Interviewer: The target is a DUF985 domain-containing protein from Algimonas, possibly just one domain of it.

Target sequence: MVDAAITLIEKHGLLPHPEGGFYRETFRSDIQVETAVGPRSAGTAILYLLNGDDVSRLHKIDADEIWHFHEGAALAIHSLLPDGTACIDVLSPDNPQIVVAAGVWFGAELVERNSYCLVGCTVSPGFEFSGFELADPNMLLQTWPNARNVIARLT

Starting minibinder: MARRYRIPLENIDLTGEEVREMVRILLESDISDEEMQEILREFVESGGDSSFFERAAERLRRRR

Modelled complex:
């Protein structure tokens, strides 16, 4: 674990996330909106940290998510797209906001060894674990057979 | 917000090291999206040569 990452975990009270890395919810709106699965908070925000060999494992949620660069090394955000292809979005100081649409399988990894990245993640409508799903690599390979390497690294 | 540094991977399967090298080129070189796509096409045509991205980075540095 990089020394800066240890400091950030302690400073912000970050806890392990089921997808990997460390997080803490910092905001949950008291405004409610109606969704297809019932009422939800209008939005949520977390701080999220990846360090060293941490990855954000491939997952999907039933809401839009924005990743906001705060500090550290750049991230490669990998998305598996509905047309059977994949892409990489590079989150960095020069490209500091990446949107992942609801229902898209995605994950992330650091692009520099022995590094860290602190980000904000905002979710609209607000995040609920009932809408969160970690990927099964065998299921993903049926639709994305040409993404074997990223699926192996991020599952 | 700008959609810079999005890299489509149509039938391209990169290793972790290849992702790191490609992203390093993108971040350290002032290249366009079109130039990155040409680099990826060349990578595929090379059969995924292990030294490909090192050579591509050197080529970009020399054109300055």
């Amino acid at each position: 674990m990089v020394d800066a990452a240890i400091t950030l975990i302690e400073k912000h009270g970050l806890l392990p996330h089921p997808e990997g890395g460390f997080y803490r919810e910092t905001f949950r709106s008291d405004i409610q909106v109606e969704t297809a699965v019932g009422p939800r908070s209008a939005g949520t925000a977390i701080l999220y940290l990846l360090n060293g060999d941490d990855v954000s494992r491939l997952h999907k949620i039933d809401a839009d998510e924005i990743w906001h660069f705060h500090e550290g090394a750049a991230l490669a955000i990998h998305s598996l797209l509905p047309d059977g292809t994949a892409c990489i979005d590079v989150l960095s100081p020069d490209n500091p906001q990446i949107v992942v649409a609801a229902g898209v399988w995605f994950g992330a990894e650091l692009v520099e060894r022995n590094s860290y990245c602190l980000v904000g993640c905002t979710v609209s409508p607000g995040f609920e674990f009932s809408g969160f799903e970690l990927a099964d690599p065998n299921m993903l390979l049926q639709t994305w057979p040409n993404a074997r390497n990223v699926i192996a690294r991020l599952t | 917000m700008a959609r810079r540094y999005r890299i489509p991977l149509e039938n391209i399967d990169l290793t972790g090291e290849e992702v790191r090298e490609m992203v390093r080129i993108l971040l350290e070189s002032d290249i366009s999206d079109e130039e990155m796509q040409e680099i990826l096409r060349e990578f595929v045509e090379s059969g995924g040569d292990s030294s490909f991205f090192e050579r591509a980075a050197e080529r970009l540095r020399r054109r300055r």

Designer: All structures and binding effects here are computed, and would need experiments to confirm them.

Interviewer: The first mutant changes the binder's Leu9 to Met, Asp13 to Phe and Gly16 to Trp. Leu9 pairs backbones with target Ala86 and rests against Ile88, Asp13 hydrogen-bonds to target Asn149, and Gly16 grazes target Arg153. What happens?

Designer: The modelled interaction gets much weaker, with no reliable placement of the binder. Phenylalanine cannot make aspartate's side-chain hydrogen bonds, and tryptophan may crowd the interface, but the effects cannot be separated.

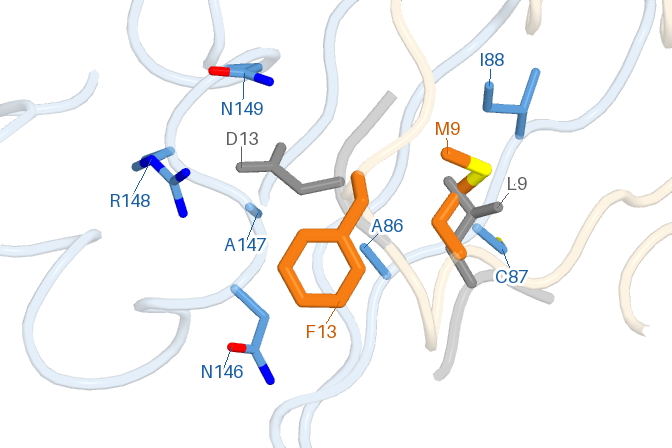
Binder swaps Leu9 to Met and Asp13 to Phe near target Ala86, Ile88 and Asn149, with old side chains gray, new ones orange and target residues blue. Here and below, any dashes link polar atoms that lie close in one sampled model; the description keeps to bonds found in a majority of the models.

Interviewer: What about Tyr5 to Gly, Phe53 to Arg and Leu60 to Ala? Tyr5 pairs backbones with target Val90 and also touches Asp94 and Asn95. The others sit in the binder's third helix, without steady target contact.

Designer: Together they are predicted to be harmless, and the starting design stays the reference. Gly5 only brushes the target, while binder Arg24 gains a hydrogen bond to target Val111's backbone. Such gains may offset the missing ring.

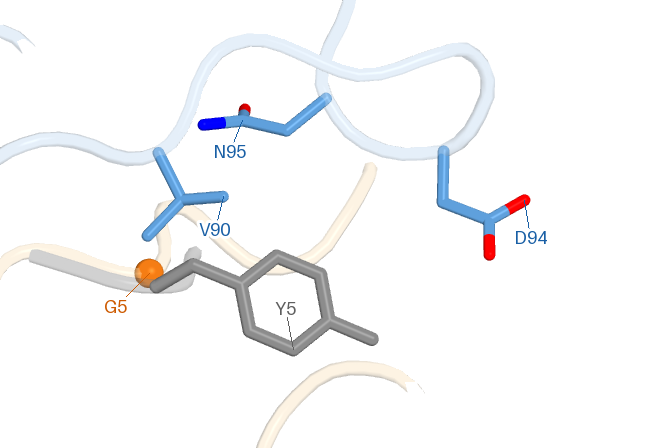
Tyr5 to Gly, beside target Val90, Asp94 and Asn95.

Interviewer: Suppose Tyr5 to Gly comes with Arg4 to Asp and Val19 to Thr. Arg4 has no steady partner, while Val19, in the binder's first helix, lies against target His78 and Ile88.

Designer: That is predicted to be very harmful. The binder shifts, and none of the three positions holds a steady contact. Gly5 was tolerated before, so the other swaps, or the combination, probably matter.

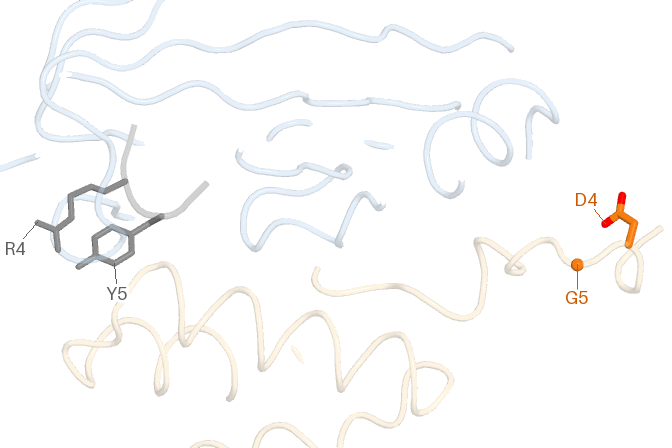
Tyr5 to Gly and Arg4 to Asp, with the old binder laid onto the new pose.

Interviewer: Next come Arg4 to Glu, Arg6 to Leu and Arg24 to Ala. Arg6, on the binder's strand, touches target Cys87 and forms a salt bridge with Asp89. Arg24 skims target Val111, and Arg4 is free.

Designer: The modelled interaction gets weaker. Leu6 still touches both target residues but cannot form the salt bridge, and binder Leu27 leaves target Val90. Losing positive charge near target Asp89 may contribute.

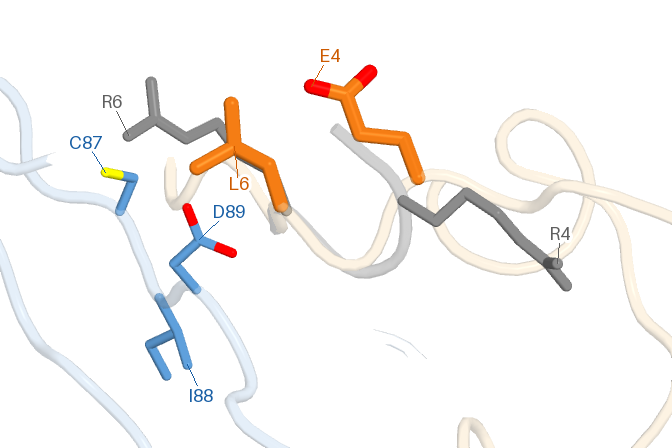
Arg6 to Leu and Arg4 to Glu, near target Cys87, Ile88 and Asp89.

Interviewer: And Tyr5 to Thr, Glu10 to Met and Arg20 to Glu? Tyr5 lies along target Val90, Glu10 against target Thr85, and Arg20 against target Val111, near the similarly charged Arg113.

Designer: Here the modelled interaction weakens sharply. Thr5 and Met10 make only glancing contact, while Glu20 still touches target Val111. Removing the charge repulsion seems insufficient to offset a looser strand.

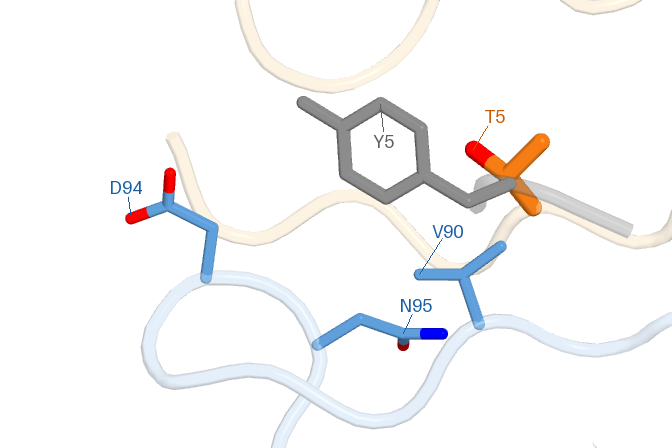
Tyr5 to Thr, beside target Val90, Asp94 and Asn95.

Interviewer: How do Arg6 to Lys, Asn11 to Ala and Ile12 to Ser fare? Arg6 bridges to target Asp89. In the binder's loop, Asn11 hydrogen-bonds to target Asn146, which Ile12 just reaches.

Designer: They are predicted to be very harmful. Lys6 bridges to target Asp83 instead, Ala11 loses the hydrogen bond, and Ser12 meets target Asn146 and Ala147. Binder Arg3 replaces Tyr5 opposite target Val90, suggesting that the strand slips out of register.

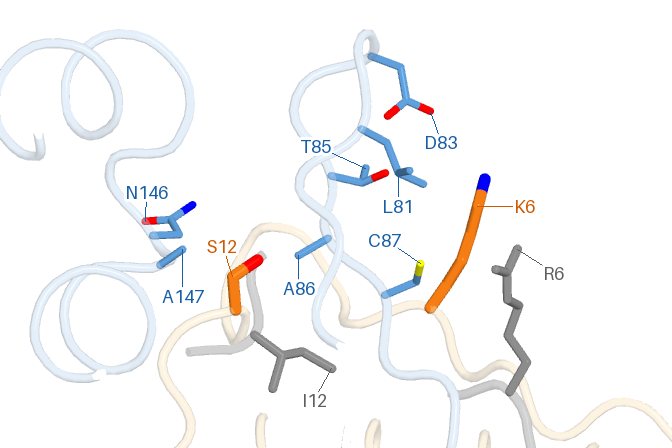
Arg6 to Lys and Ile12 to Ser near target Asp83, Asn146 and Ala147, with the old binder laid onto the new pose.

Interviewer: Take Tyr5 to Gly, Asn11 to Asp and Val19 to Thr. The old residues contact target Val90, Asn146, and the His78 and Ile88 patch, respectively.

Designer: The modelled interaction gets far weaker, and no dependable pose emerges. Aspartate lacks asparagine's hydrogen-bond donor, which could matter, though so could disturbing three contact sites at once.

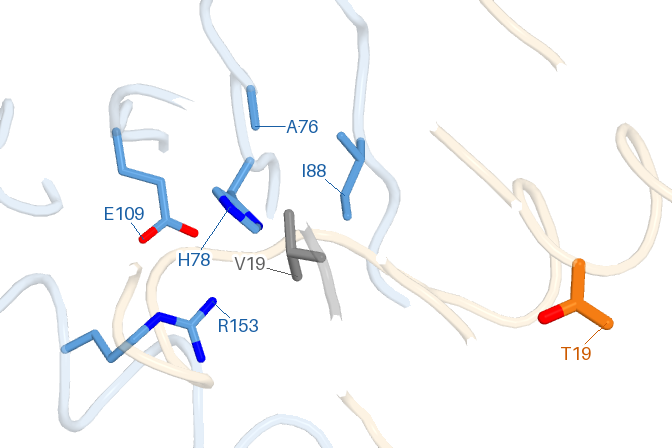
Val19 to Thr near target His78 and Ile88, with the mutant laid onto the earlier pose.

Interviewer: What of Tyr5 to Ser, Arg6 to Leu and Asp13 to Leu? Tyr5 and Arg6 meet target Val90 and Asp89, while Asp13 nestles against target Asn146, Ala147 and Asn149.

Designer: The set is predicted to be severely harmful, leaving the binder's position uncertain. Leucines supply neither the salt bridge nor the side-chain hydrogen bonds, so polar anchors at both ends of the strand are probably lost.

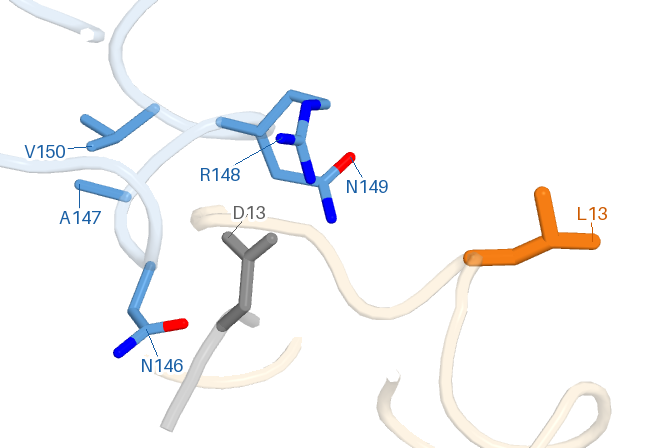
Asp13 to Leu near target Asn146 and Asn149, with the mutant laid onto the earlier pose.

Interviewer: Now Tyr5 to Gln, Asn11 to Ser and Glu17 to Ala. Tyr5 pairs with target Val90, Asn11 bonds to target Asn146, and Glu17 forms a salt bridge with target Arg113.

Designer: A much weaker modelled interaction results. Gln5 and Ser11 hardly reach their partners, and Ala17 has no steady contact. The losses plausibly add up.

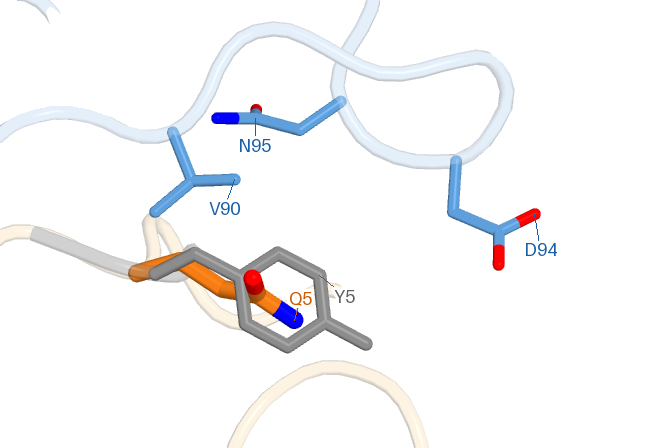
Tyr5 to Gln, beside target Val90, Asp94 and Asn95.

Interviewer: Consider Ile12 to Tyr, Gly16 to Gln and Val23 to Met. Ile12 and Gly16 lightly touch target Asn146 and Arg153, respectively, and Val23 sits against target Val90 and Val111.

Designer: These are predicted to be very harmful, with no trustworthy pose. All three add bulk, so crowding is a reasonable guess.

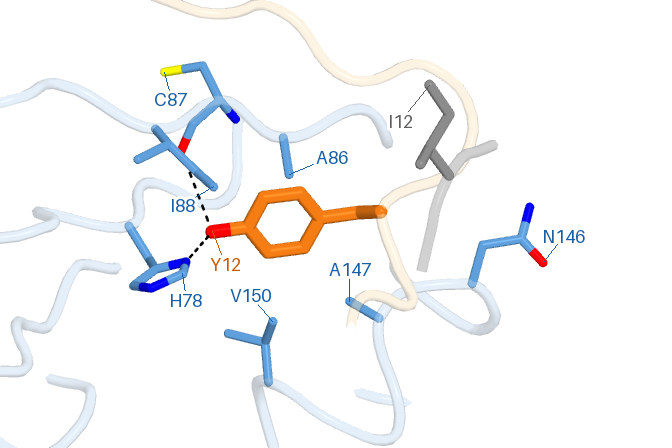
Ile12 to Tyr, near target His78, Ile88, Asn146 and Val150.

Interviewer: What follows from Arg6 to Glu, Leu9 to Phe and Thr15 to Met? Arg6 bridges to target Asp89, Leu9 rests on target Ala86 and Ile88, and Thr15 brushes target Asn149 and Arg153.

Designer: The modelled interaction gets much weaker, and the binder cannot be placed with confidence. Glu6 would face a like charge in target Asp89, and phenylalanine may not fit leucine's space.

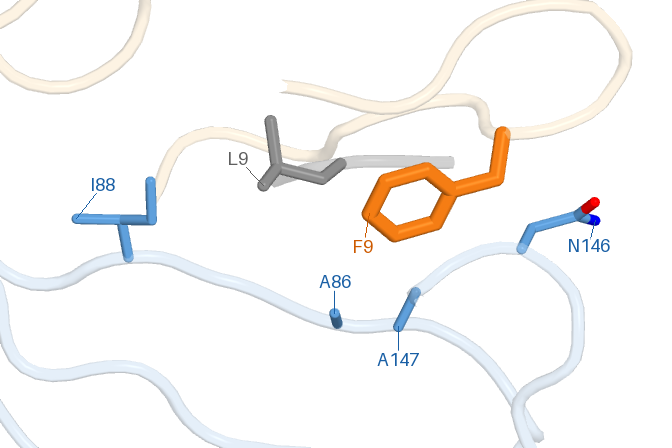
Leu9 to Phe near target Ala86 and Ile88, with the mutant laid onto the earlier pose.

Interviewer: How about Pro8 to Asp, Val19 to Thr and Val23 to Ile? Pro8 skims target Ala86 and Cys87, Val19 touches target His78 and Ile88, and Val23 touches target Val90 and Val111.

Designer: The modelled interaction gets stronger, and this mutant becomes the reference. Asp8 and Thr19 touch only lightly, but Ile23 adds target Ala76 to its contacts, and binder Glu10 gains a backbone bond to target Ala86. Isoleucine's extra carbon may fill the hydrophobic patch better, though no swap is isolated. Thr19, present in two earlier setbacks, is evidently tolerable here.

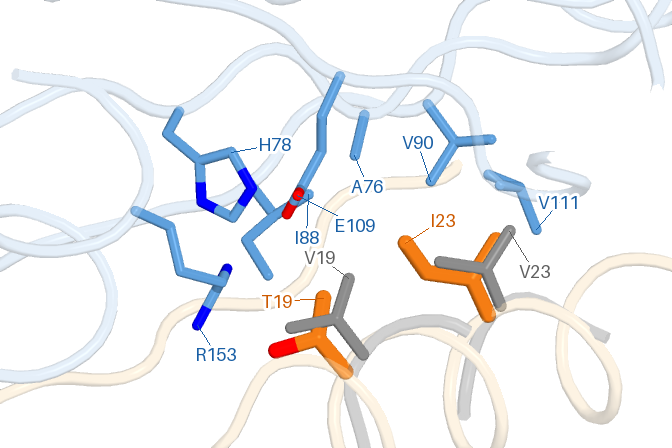
Val19 to Thr and Val23 to Ile, near target Ala76, His78, Val90 and Val111.

Interviewer: From there, take Glu10 to Met, Asn11 to His and Thr19 to Trp. Glu10 pairs with target Ala86, Asn11 leans on target Asn146, and Thr19 grazes target His78, Ile88, Glu109 and Arg153.

Designer: They are predicted to be harmful. Met10 keeps the backbone bond, His11 bonds to target Gly84, and Trp19 spreads across the target's sheet, bonding to Glu109. However, binder Leu14, Arg20 and Leu26 lose contacts, so the large ring may displace its neighbours.

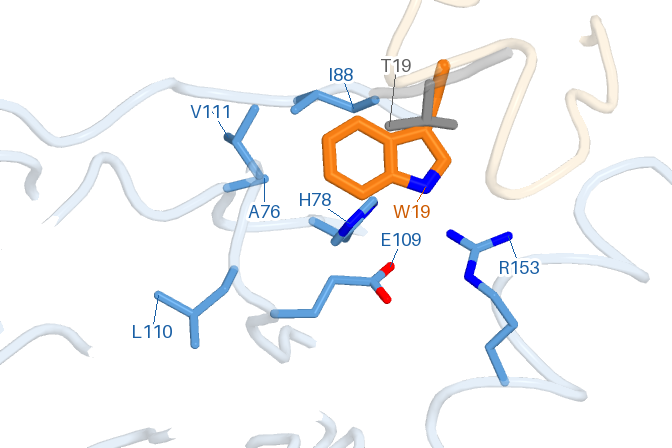
Thr19 to Trp, near target Ala76, His78, Ile88 and Glu109.

Interviewer: And Ile12 to Val, Gly48 to Arg and Arg61 to Ala? Ile12 just reaches target Asn146, and the other two have no steady target contact.

Designer: This trio is predicted to be helpful and joins the reference. The swapped positions touch the target no more than before. Binder Asn11 regains its hydrogen bond to target Asn146, and Asp13 reaches target Arg148, while other contacts lapse. The contacts don't clearly explain the gain.

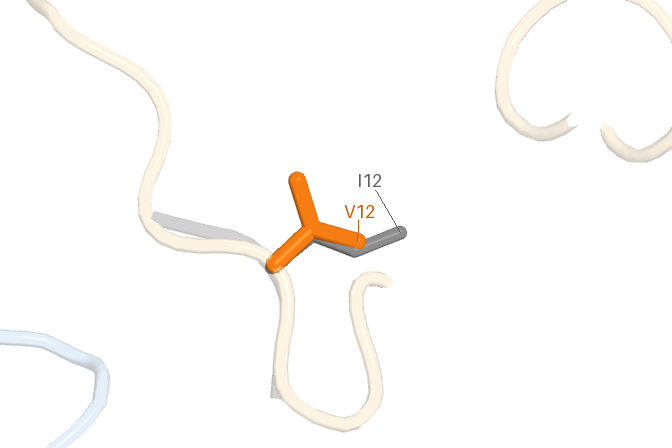
The binder's Ile12 to Val swap.

Interviewer: What about Arg6 to Tyr, Ile7 to Leu and Leu9 to Ile? Arg6 touches target Cys87 and Asp89, while Ile7 and Leu9 pair backbones with target Ile88 and Ala86, respectively.

Designer: The modelled interaction becomes far weaker. Tyr6 meets target Leu81 and Cys87, Leu7 takes over target Ala86, and Ile9 loses steady contact. The strand appears to slide by two residues, so even conservative swaps may upset its register.

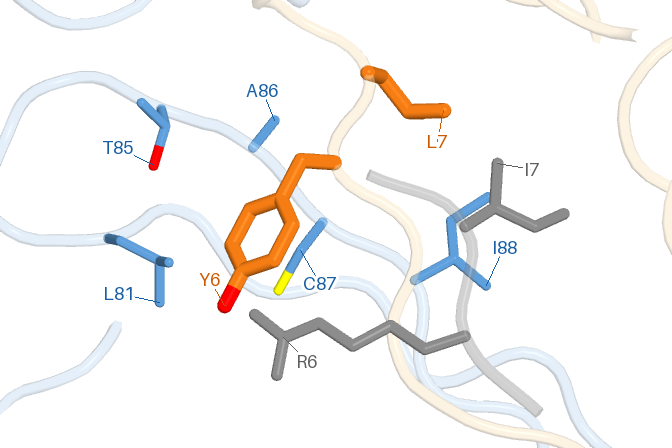
Arg6 to Tyr and Ile7 to Leu near target Leu81, Ala86 and Ile88, with the old binder laid onto the new pose.

Interviewer: Then Arg3 to Met, Asp8 to Glu and Asp13 to Glu? Arg3 brushes target Asn95, and Asp8 target Ala86 and Cys87. Asp13 fits against target Asn146 through Asn149, with hydrogen bonds to the last two.

Designer: That is predicted to be very harmful, so the reference stays. Met3 and Glu8 make only faint contact. Glu13 keeps bonds to the target's backbone but loses the one to Asn149's side chain, along with most of the packing. The longer side chain may fit poorly despite its identical charge.

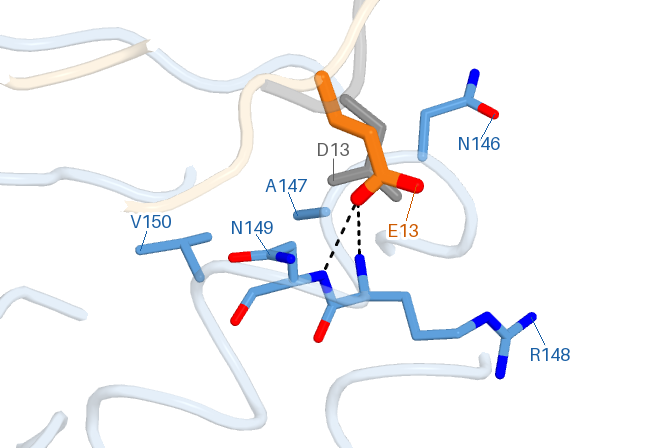
Asp13 to Glu, beside target Asn146, Arg148 and Asn149.

Interviewer: Which design comes out best, and what does this target want?

Designer: The best carries Pro8 to Asp, Ile12 to Val, Val19 to Thr, Val23 to Ile, Gly48 to Arg and Arg61 to Ala. Its modelled interaction is much stronger than the starting design's, with a confidently predicted interface.

Final sequence: MARRYRIDLENVDLTGEETREMIRILLESDISDEEMQEILREFVESGRDSSFFERAAERLARRR

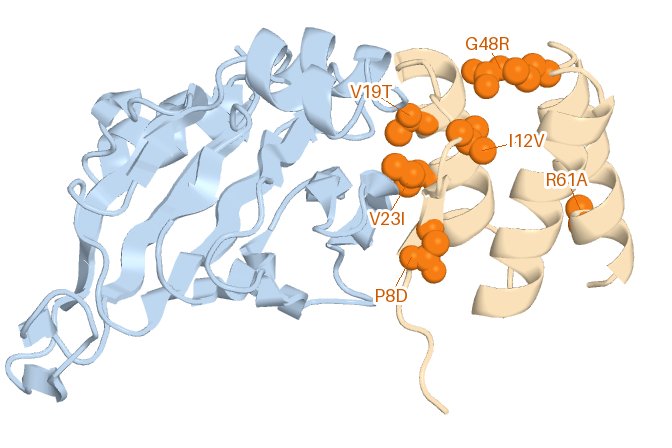
The final complex, with the target pale blue, the binder pale orange and the changed side chains as orange spheres.

Designer: The predictions favor a strand held in register, with binder Tyr5, Ile7 and Leu9 pairing backbones with target Val90, Ile88 and Ala86. Leucine suits position 9 and arginine suits position 6, beside target Asp89, while the ring at position 5 can be dispensable. In the loop, they favor short polar side chains: binder Asn11 for target Asn146, and Asp13 for target Arg148 and Asn149. On the helix, they favor aliphatic residues, with binder Ile23, Leu26 and Leu27 covering target Val90, and Ile23 also reaching Ala76 and Val111. Binder Arg24 adds a salt bridge to target Glu112.

Since the swaps come in groups, the cautions are inferences. The predictions argue against bulky residues at binder positions 12, 16 and 19, losing the positive charge at 6, and lengthening Asp13 or making it hydrophobic.